Interviewer: The target is a glutaredoxin domain-containing protein from Strongyloides: MSFITSFIRFFYRNKPSQEKMAEVKKWIDEDIAGNKIFVISKSYCPYCVKAKKALESFSLKEGSMKWMDIENHPDMNAIQDYMGALTGSRSVPKVFIGGKYLGGGDDTVAAKSNGTLEKMLRDVEAI
The starting binder, a minibinder of 65 residues, is: QRKQRIAELLKELFRNPFENDDPIYEELYELAATATEDEMIFMVRELRKYLSPDEVEAPIRAMLQ

Co-folded model of the target and the binder:
């Protein structure tokens, strides 16, 4: 059995049920809409560290950011499946500001560098 | 062609997790089980469009060597 067939079998064995996908979509959509800043992350990911550093370089108001590390979440695979459908990739971080997808770590750093991150944060009153 | 079919299947697999994708996995498995080296490299390149870096580390890196 080749590496690629083992890889395909792994994803098949770990695919979430339709009911689990609907559940995950619901609470993710609620968190995206309900938080000024919502981030899906894995604590060990260097791109997530970069995104957090960029966001926290601002004096964020208390309660303005919900940061979710998913590597130990029982629904991690379903969360990543929904992120793939919603954003085009399963990669982390996924940064949402004001209910809109900003991007990943590189996008967040670029937005800081060109001044648009500050504007987005002010528009949602996170700073 | 097989590469075009692989690309179509992977795109559908990752675009639509809310549908029953058992037939997609079955066809991908059959294509992978009979894949040439060139087709396996193509499959890895296509997978990297959708997967996070931590999902592609050891197994896919080993295949590319």
């Amino acid at each position: 059995m080749s590496f690629i067939t083992s890889f395909i079998r792994f994803f098949y064995r770990n695919k979430p049920s339709q009911e689990k996908m609907a559940e995950v979509k619901k609470w993710i959509d609620e968190d995206i809409a309900g938080n000024k800043i919502f981030v899906i992350s894995k604590s060990y990911c260097p791109y997530c560290v970069k995104a957090k550093k960029a966001l926290e370089s601002f004096s964020l108001k208390e309660g303005s950011m919900k940061w979710m590390d998913i590597e130990n979440h029982p629904d991690m695979n379903a969360i990543q499946d929904y992120m793939g459908a919603l954003t085009g990739s399963r990669s982390v971080p996924k940064v949402f500001i004001g209910g809109k997808y900003l991007g990943g770590g590189d996008d967040t750093v670029a937005a800081k560098s060109n001044g648009t991150l500050e504007k987005m944060l002010r528009d949602v009153e996170a700073i | 062609q097989r590469k075009q079919r692989i690309a179509e299947l992977l795109k559908e697999l990752f675009r639509n997790p809310f549908e029953n994708d058992d037939p997609i996995y079955e066809e991908l498995y059959e294509l992978a089980a009979t894949a040439t080296e060139d087709e396996m490299i193509f499959m890895v390149r296509e997978l990297r469009k959708y997967l996070s870096p931590d999902e592609v580390e050891a197994p896919i890196r080993a295949m590319l060597q």
Which part of the target is in play?

Designer: A largely helical patch. One target helix supplies Phe3, Ile4, Thr5, Ser6, Phe7, Ile8, Arg9, Phe10, Phe11 and Tyr12; others add Gln18, Met21, Ala22 and Lys25, then Asn77, Gln80, Asp81, Tyr82 and Ala85. Loops bring Lys15, Lys42, Tyr44, Arg90 and Ser91. So it is greasy and aromatic in the middle, with positive charges around it. The starting binder has no confidently predicted placement there, so its contacts are unknown. Structures and effects alike are computed, and no experiment has tested them.

Interviewer: The first mutant is A33G + E55Q. What do the old residues do, and does the pair reduce binding to the target?

Designer: Ala33 is on the binder's helix 2 and Glu55 on helix 4, neither with a contact we can trust. Yes, the pair is predicted to reduce binding, so the starting design remains the reference. The new residues have no reliable contacts either. Glycine loosens helices and glutamine gives up a negative charge, but the two effects can't be separated here.

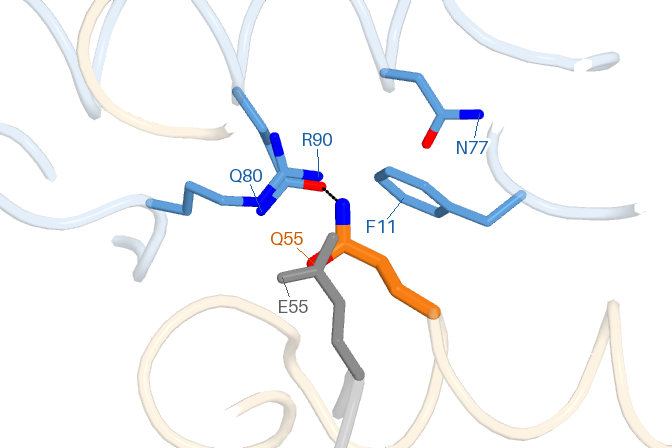
E55Q in close-up, with the old side chain gray, the new one orange and target residues Phe11, Asn77, Gln80 and Arg90 blue. Throughout, dashed lines are the polar contacts of just the one model drawn; a bond that most other predictions lack is treated as absent in the text.

Interviewer: Next, K49N. What's the effect on binding to the target?

Designer: Lys49 is on helix 3, with no contact established. Neutral, by prediction, and the reference stays. Asn49 has no dependable contact either, so the model offers no reason beyond a position that seems to matter little.

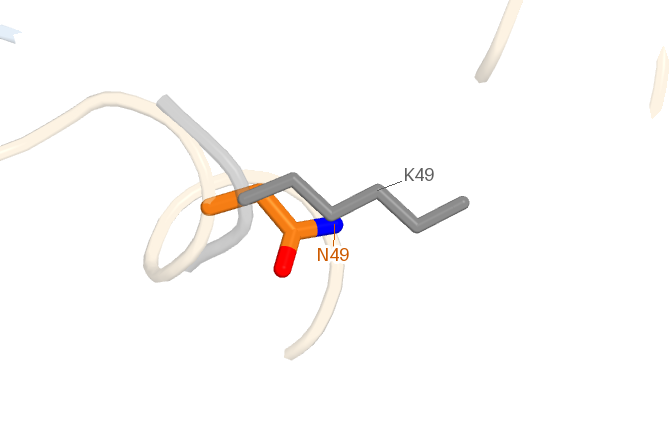
K49N in close-up, with no target residue close enough to be drawn.

Interviewer: True or false: F18M makes the binder a weaker binder of the target.

Designer: Phe18 lies in the loop between helices 1 and 2, its partners still uncertain. True, it is predicted to become weaker, and the reference is unchanged. Met18 is not confidently placed. It is still hydrophobic, so the lost aromatic ring is a possible reason, though no contact confirms it.

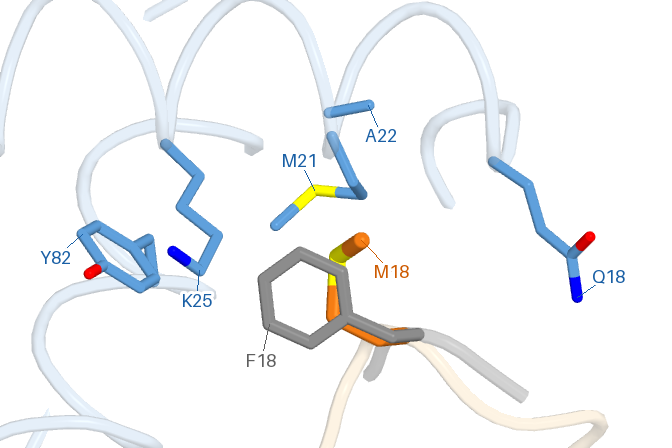
F18M in close-up, with target residues Gln18, Met21, Ala22, Lys25 and Tyr82.

Interviewer: What is the expected affinity change for the Y29R variant?

Designer: Tyr29 is on helix 2, again without a trustworthy contact. A decrease is expected, so the reference holds its place. Arg29 gains no reliable contact. The likely problem is charge: this side of the target already carries arginine and lysine, and another positive group is poorly matched to it.

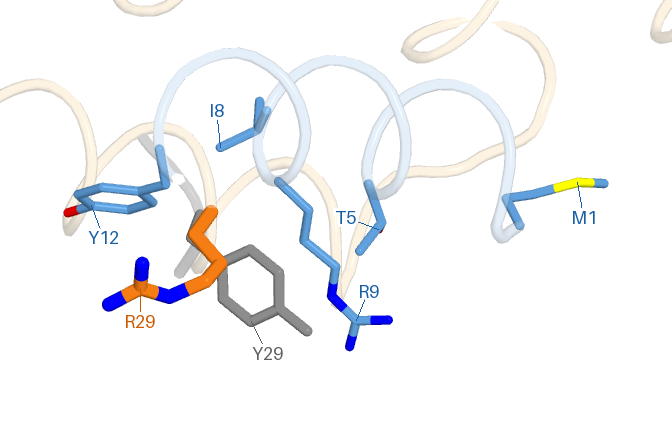
Y29R in close-up, with target residues Met1, Thr5, Ile8, Arg9 and Tyr12.

Interviewer: Claim: the A32F + L47T variant is a better binder than the reference. Agree or disagree?

Designer: Ala32 is on helix 2 and Leu47 on helix 3, both without settled contacts. Disagree; it is predicted to bind worse, and the reference stays. Nothing is confidently placed afterwards. One mutation adds bulk and the other trades a greasy side chain for a small polar one. Either could be at fault.

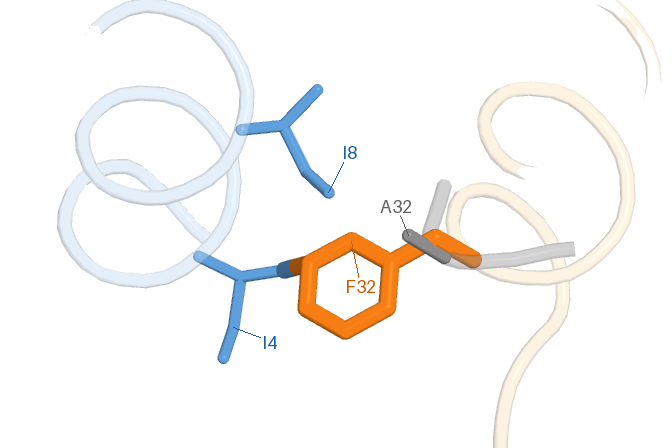
A32F in close-up, the old binder laid onto the new pose, with target residues Ile4 and Ile8.

Interviewer: Does Y50D reduce binding to the target?

Designer: Tyr50 is near the end of helix 3, with no known partner. Yes, a reduction is predicted, and the reference is kept. Asp50 has no reliable contact, so the structure doesn't explain the loss. What is certain is that a large aromatic ring gives way to a small charged group.

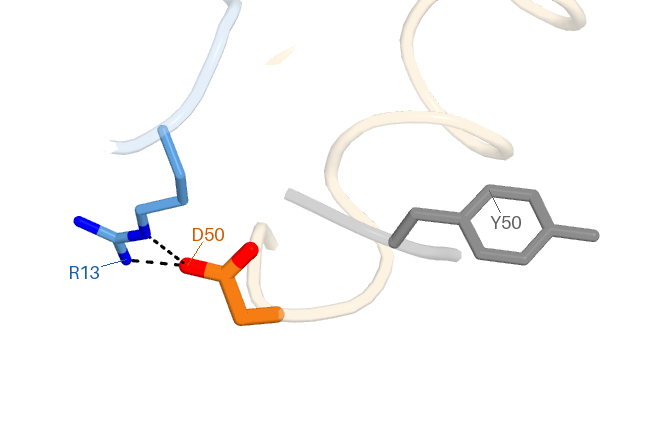
Y50D in close-up, the old binder laid onto the new pose, with target residue Arg13.

Interviewer: Now M40A + L47Y. What's the effect on binding?

Designer: Both old residues are on helix 3, and neither has an established contact. Positive, and by a wide margin in the prediction: this mutant becomes the reference. It also has a confident placement. Tyr47 lies against the target's Phe7, Ile8 and Phe11, while Ala40 sits against Ile4. An aromatic side chain suits that greasy surface, which may be why, but the two mutations came together and share the credit.

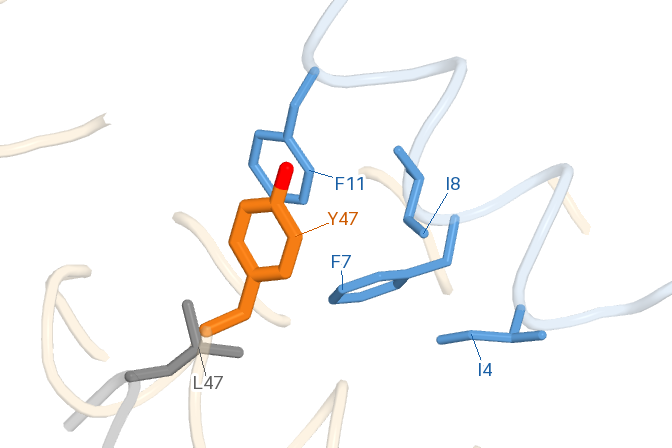
L47Y in close-up, with target residues Ile4, Phe7, Ile8 and Phe11.

Interviewer: True or false: D22A + A32V makes the binder a weaker binder of the target.

Designer: We can now say what the old residues do. Asp22, on helix 2, hydrogen-bonds and packs against the target's Tyr12 and forms a salt bridge with Lys15. Ala32, on the same helix, touches Ile4. True, and the predicted drop is large. The reference stays, and the mutant has no confident placement. Alanine cannot replace the charge of Asp22, a plausible cause, but the added bulk of Val32 is not ruled out.

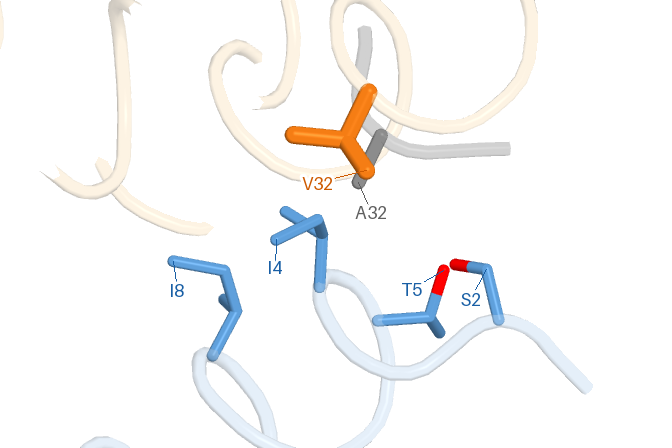
A32V in close-up, with target residues Ser2, Ile4, Thr5 and Ile8.

Interviewer: What is the expected affinity change for the F18T + M63Y variant?

Designer: Phe18 packs against the target's Met21, Lys25 and Tyr82, and its backbone hydrogen-bonds to Gln18. Met63, on helix 4, rests on Phe3, Ser6 and Phe7. A large decrease is expected, so the reference stands. Neither new residue keeps a reliable contact. Thr18 is too small to fill the space of a phenylalanine, and Tyr63 is bulkier than what it replaces; the pair doesn't show which matters more.

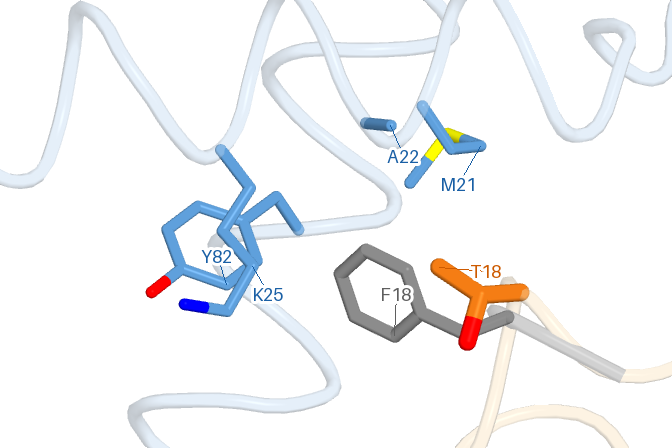
F18T in close-up, with target residues Met21, Ala22, Lys25 and Tyr82.

Interviewer: Claim: the D22Y variant is a better binder than the reference. Agree or disagree?

Designer: This mutation tests Asp22 alone, with its hydrogen bond to Tyr12 and salt bridge to Lys15. Disagree; it is predicted to bind worse, and the reference remains. Tyr22 still packs on Tyr12, but the hydrogen bond and the salt bridge are gone. Small gains nearby, such as the binder's Asp21 against Lys15, don't make up for them. The missing negative charge opposite a lysine is the likely reason.

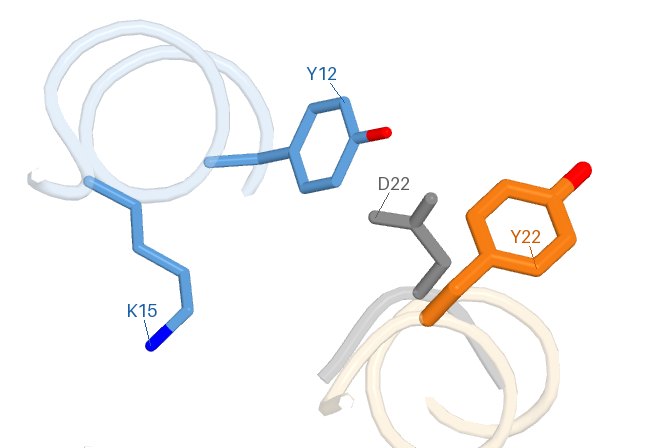
D22Y in close-up, with target residues Tyr12 and Lys15.

Interviewer: Does D22N + L51V reduce binding to the target?

Designer: Asp22 has the same two partners, and Leu51, in the loop after helix 3, packs on the target's Phe11. Yes, by a lot, according to the prediction, and the reference doesn't move. The confident placement disappears. Asn22 is close to aspartate in size but uncharged, which again points to the charge. Val51 is smaller than leucine and may contribute.

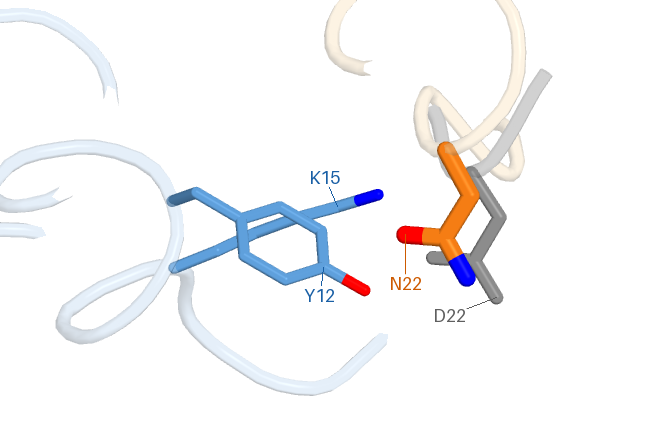
D22N in close-up, with target residues Tyr12 and Lys15.

Interviewer: Next, Y47F + E55P. What's the effect on binding?

Designer: Tyr47 packs on the target's Phe7, Ile8 and Phe11, and Glu55 forms a salt bridge with Arg90. Negative, and strongly so in the prediction; the reference is retained. No contact survives with confidence. Phe47 is still aromatic, whereas Pro55 removes a charge and can disturb a helix, so the proline is the likelier culprit. That remains a guess while the two are tied together.

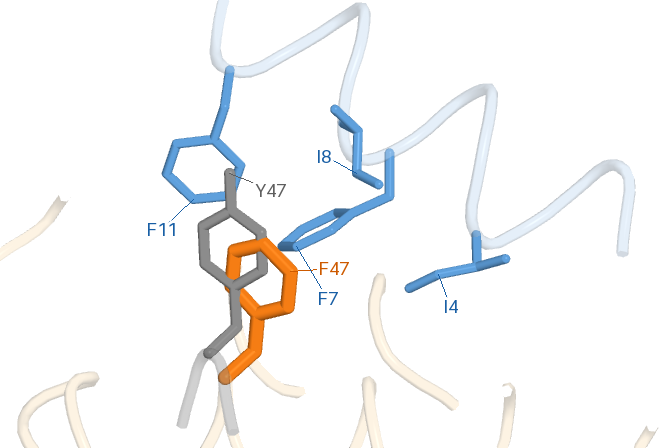
Y47F in close-up, with target residues Ile4, Phe7, Ile8 and Phe11.

Interviewer: True or false: E55Q, on its own, makes the binder a weaker binder of the target.

Designer: Glu55 still has its salt bridge to Arg90. True, it is predicted to become weaker, and the reference stays. Gln55 keeps a hydrogen bond to Arg90 but not the ionic attraction, which probably explains the loss. The neighbouring salt bridge from the binder's Asp54 to Lys42 goes too, despite new packing by Val56 on Phe7 and Ile60 on Phe3.

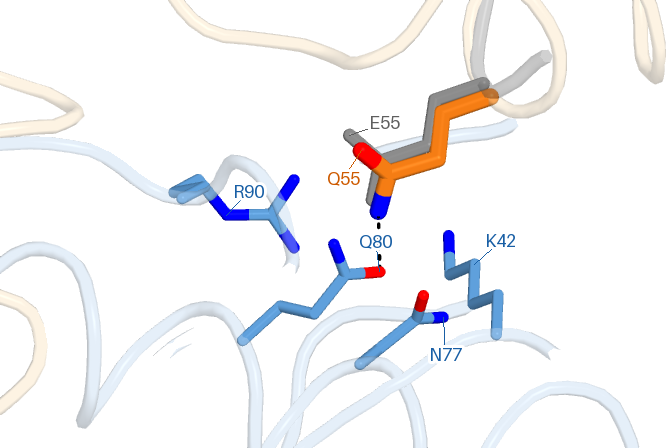
E55Q in close-up, with target residues Lys42, Asn77, Gln80 and Arg90.

Interviewer: What is the expected affinity change for the E19K + A40V variant?

Designer: Glu19, in the loop before helix 2, comes near the target's Gln18 with hardly any contact. Ala40 packs on Ile4. An increase is expected, a clear one, and this mutant becomes the reference. Lys19 is as loosely placed as Glu19 was, while Val40 reaches Phe3 as well as Ile4. More hydrophobic surface there is the likely reason, though E19K was not tested apart. The gain comes even though the salt bridge from Asp54 to Lys42 drops out of the model.

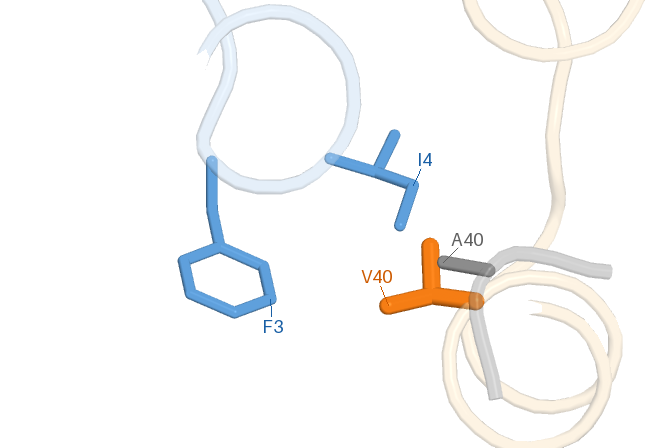
A40V in close-up, with target residues Phe3 and Ile4.

Interviewer: Claim: the D21T variant is a better binder than the reference. Agree or disagree?

Designer: Asp21, at the start of helix 2, sits near the target's Lys15 but makes little of it. Disagree; it is predicted to be about equal, so the reference stays. Thr21 is just as marginal. A charge that does so little can apparently be given up cheaply.

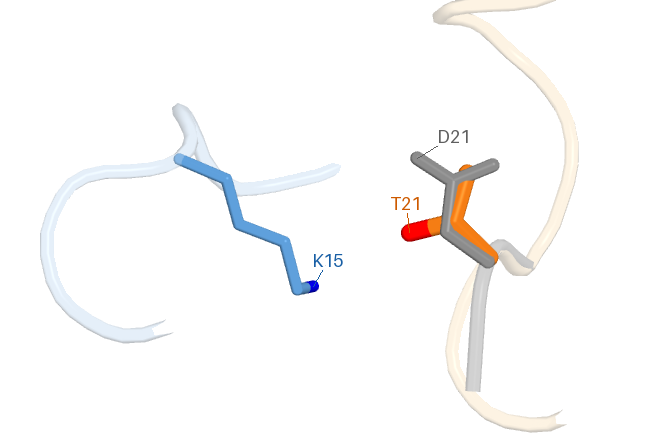
D21T in close-up, with target residue Lys15.

Interviewer: Does R15L reduce binding to the target?

Designer: Arg15, on helix 1, only grazes the target's Ala85. No, binding is predicted to hold, and the reference is unchanged. Leu15 does pack on Gly84 and Gly88, yet no benefit is predicted. Glycines have no side chains to offer, so the new contact may be worth little.

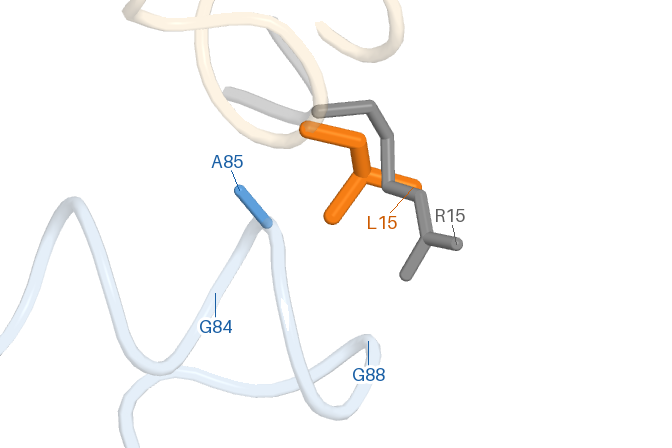
R15L in close-up, with target residues Gly84, Ala85 and Gly88.

Interviewer: Y50K, then. What's the effect on binding?

Designer: Tyr50 is at the margin of the interface, only just within reach of the target's Arg90. Negative, and the predicted loss is large; the reference stays. Lys50 is equally peripheral, and the contacts gained and lost elsewhere don't account for so big a drop. A positive charge near an arginine is unhelpful, but that can't be the whole story, since the negatively charged Asp50 was also predicted to be worse in the starting design.

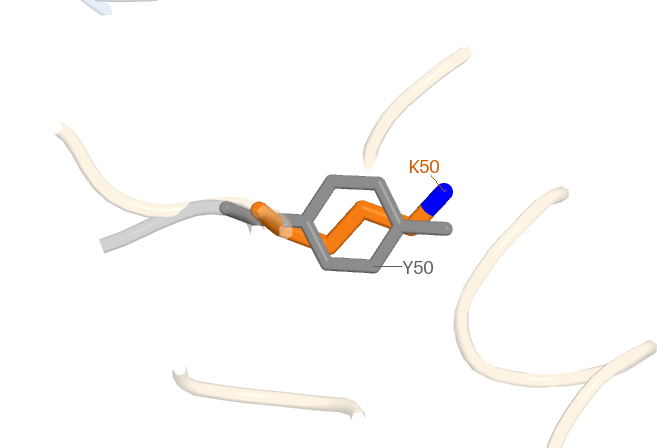
Y50K in close-up, with no target residue close enough to be drawn.

Interviewer: True or false: M63A makes the binder a weaker binder of the target.

Designer: Met63 packs on the target's Phe3, Ser6 and Phe7. False, it is predicted to become a stronger binder, and it takes over as the reference. Ala63 touches the same three residues with a much smaller side chain, so the likely reading is that this spot is close-fitting and doesn't need the bulk. Around it, Phe14 now packs on Arg90, Tyr25 on Phe11 and Met43 on Ile8, while some packing by Leu51, Val56 and Ile60 is lost.

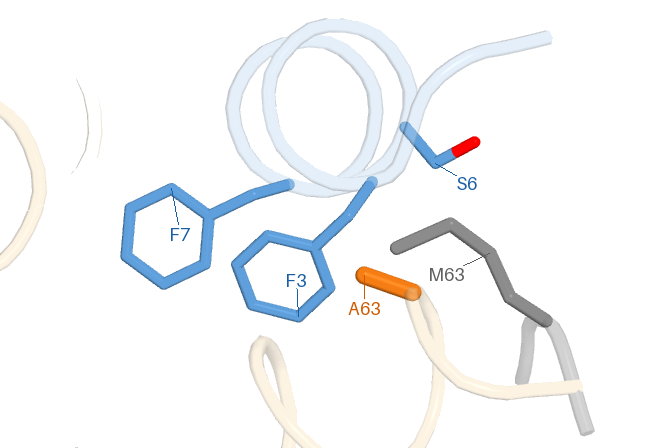
M63A in close-up, with target residues Phe3, Ser6 and Phe7.

Interviewer: What is the expected affinity change for the Y29I variant?

Designer: Tyr29 packs on the target's Thr5, Ile8 and Arg9. An increase is expected, and this mutant becomes the reference. Ile29 packs on Arg9 and Tyr12 instead. A compact, uncharged, greasy side chain seems to fit here, in keeping with the poor prediction for Arg29. Nearby, Tyr25 now reaches Lys15 and Ala32 touches Ile4, while Tyr47 gives up Ile8.

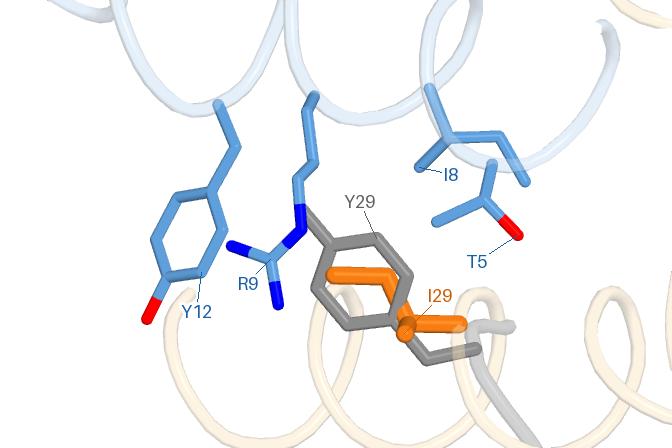
Y29I in close-up, with target residues Thr5, Ile8, Arg9 and Tyr12.

Interviewer: Which design is the best overall, then?

Designer: That last mutant. It carries E19K, Y29I, M40V, L47Y and M63A relative to the start, is predicted to bind far better, and has a confidently predicted interface. Its sequence is: QRKQRIAELLKELFRNPFKNDDPIYEELIELAATATEDEVIFMVREYRKYLSPDEVEAPIRAALQ

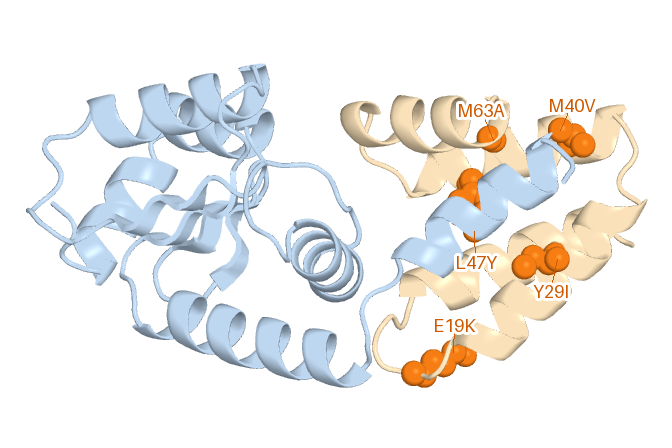
The whole final complex, with the target pale blue, the binder pale orange and the side chains that differ from the start shown as orange spheres.

Interviewer: What does this target want from a binder?

Designer: The predictions favor a greasy core with a few well-placed negative charges. For the core, the target's Phe3, Ile4, Phe7 and Phe11 call for hydrophobic or aromatic side chains from helices 3 and 4. Tyr47 does well there, and so does Val40, though each arrived with a partner mutation. Fit counts as much as greasiness: position 63 favors a small alanine, and position 29 favors isoleucine over tyrosine, with arginine a poor choice. Position 18 favors phenylalanine, which settles among Met21, Lys25 and Tyr82; methionine was predicted to be worse, and so was threonine, in a pair.

The charges belong opposite the target's basic residues. Asp22 faces Lys15 and Glu55 faces Arg90, and single mutations at each suggest that packing or a hydrogen bond alone is no full substitute. Asp54 pairs with Lys42 in the final model, but it was never mutated, and one improvement came while that pairing was absent.

What to avoid is neutralizing Asp22 or Glu55, or putting a charge at position 50, where both aspartate and lysine were predicted to be worse for reasons the contacts don't show. Proline at 55 and larger side chains at 32 are also suspect, but they were tried only in losing pairs. Positions 15, 21 and 49 look tolerant, at least to the one change made at each, so they are poor places to look for large gains.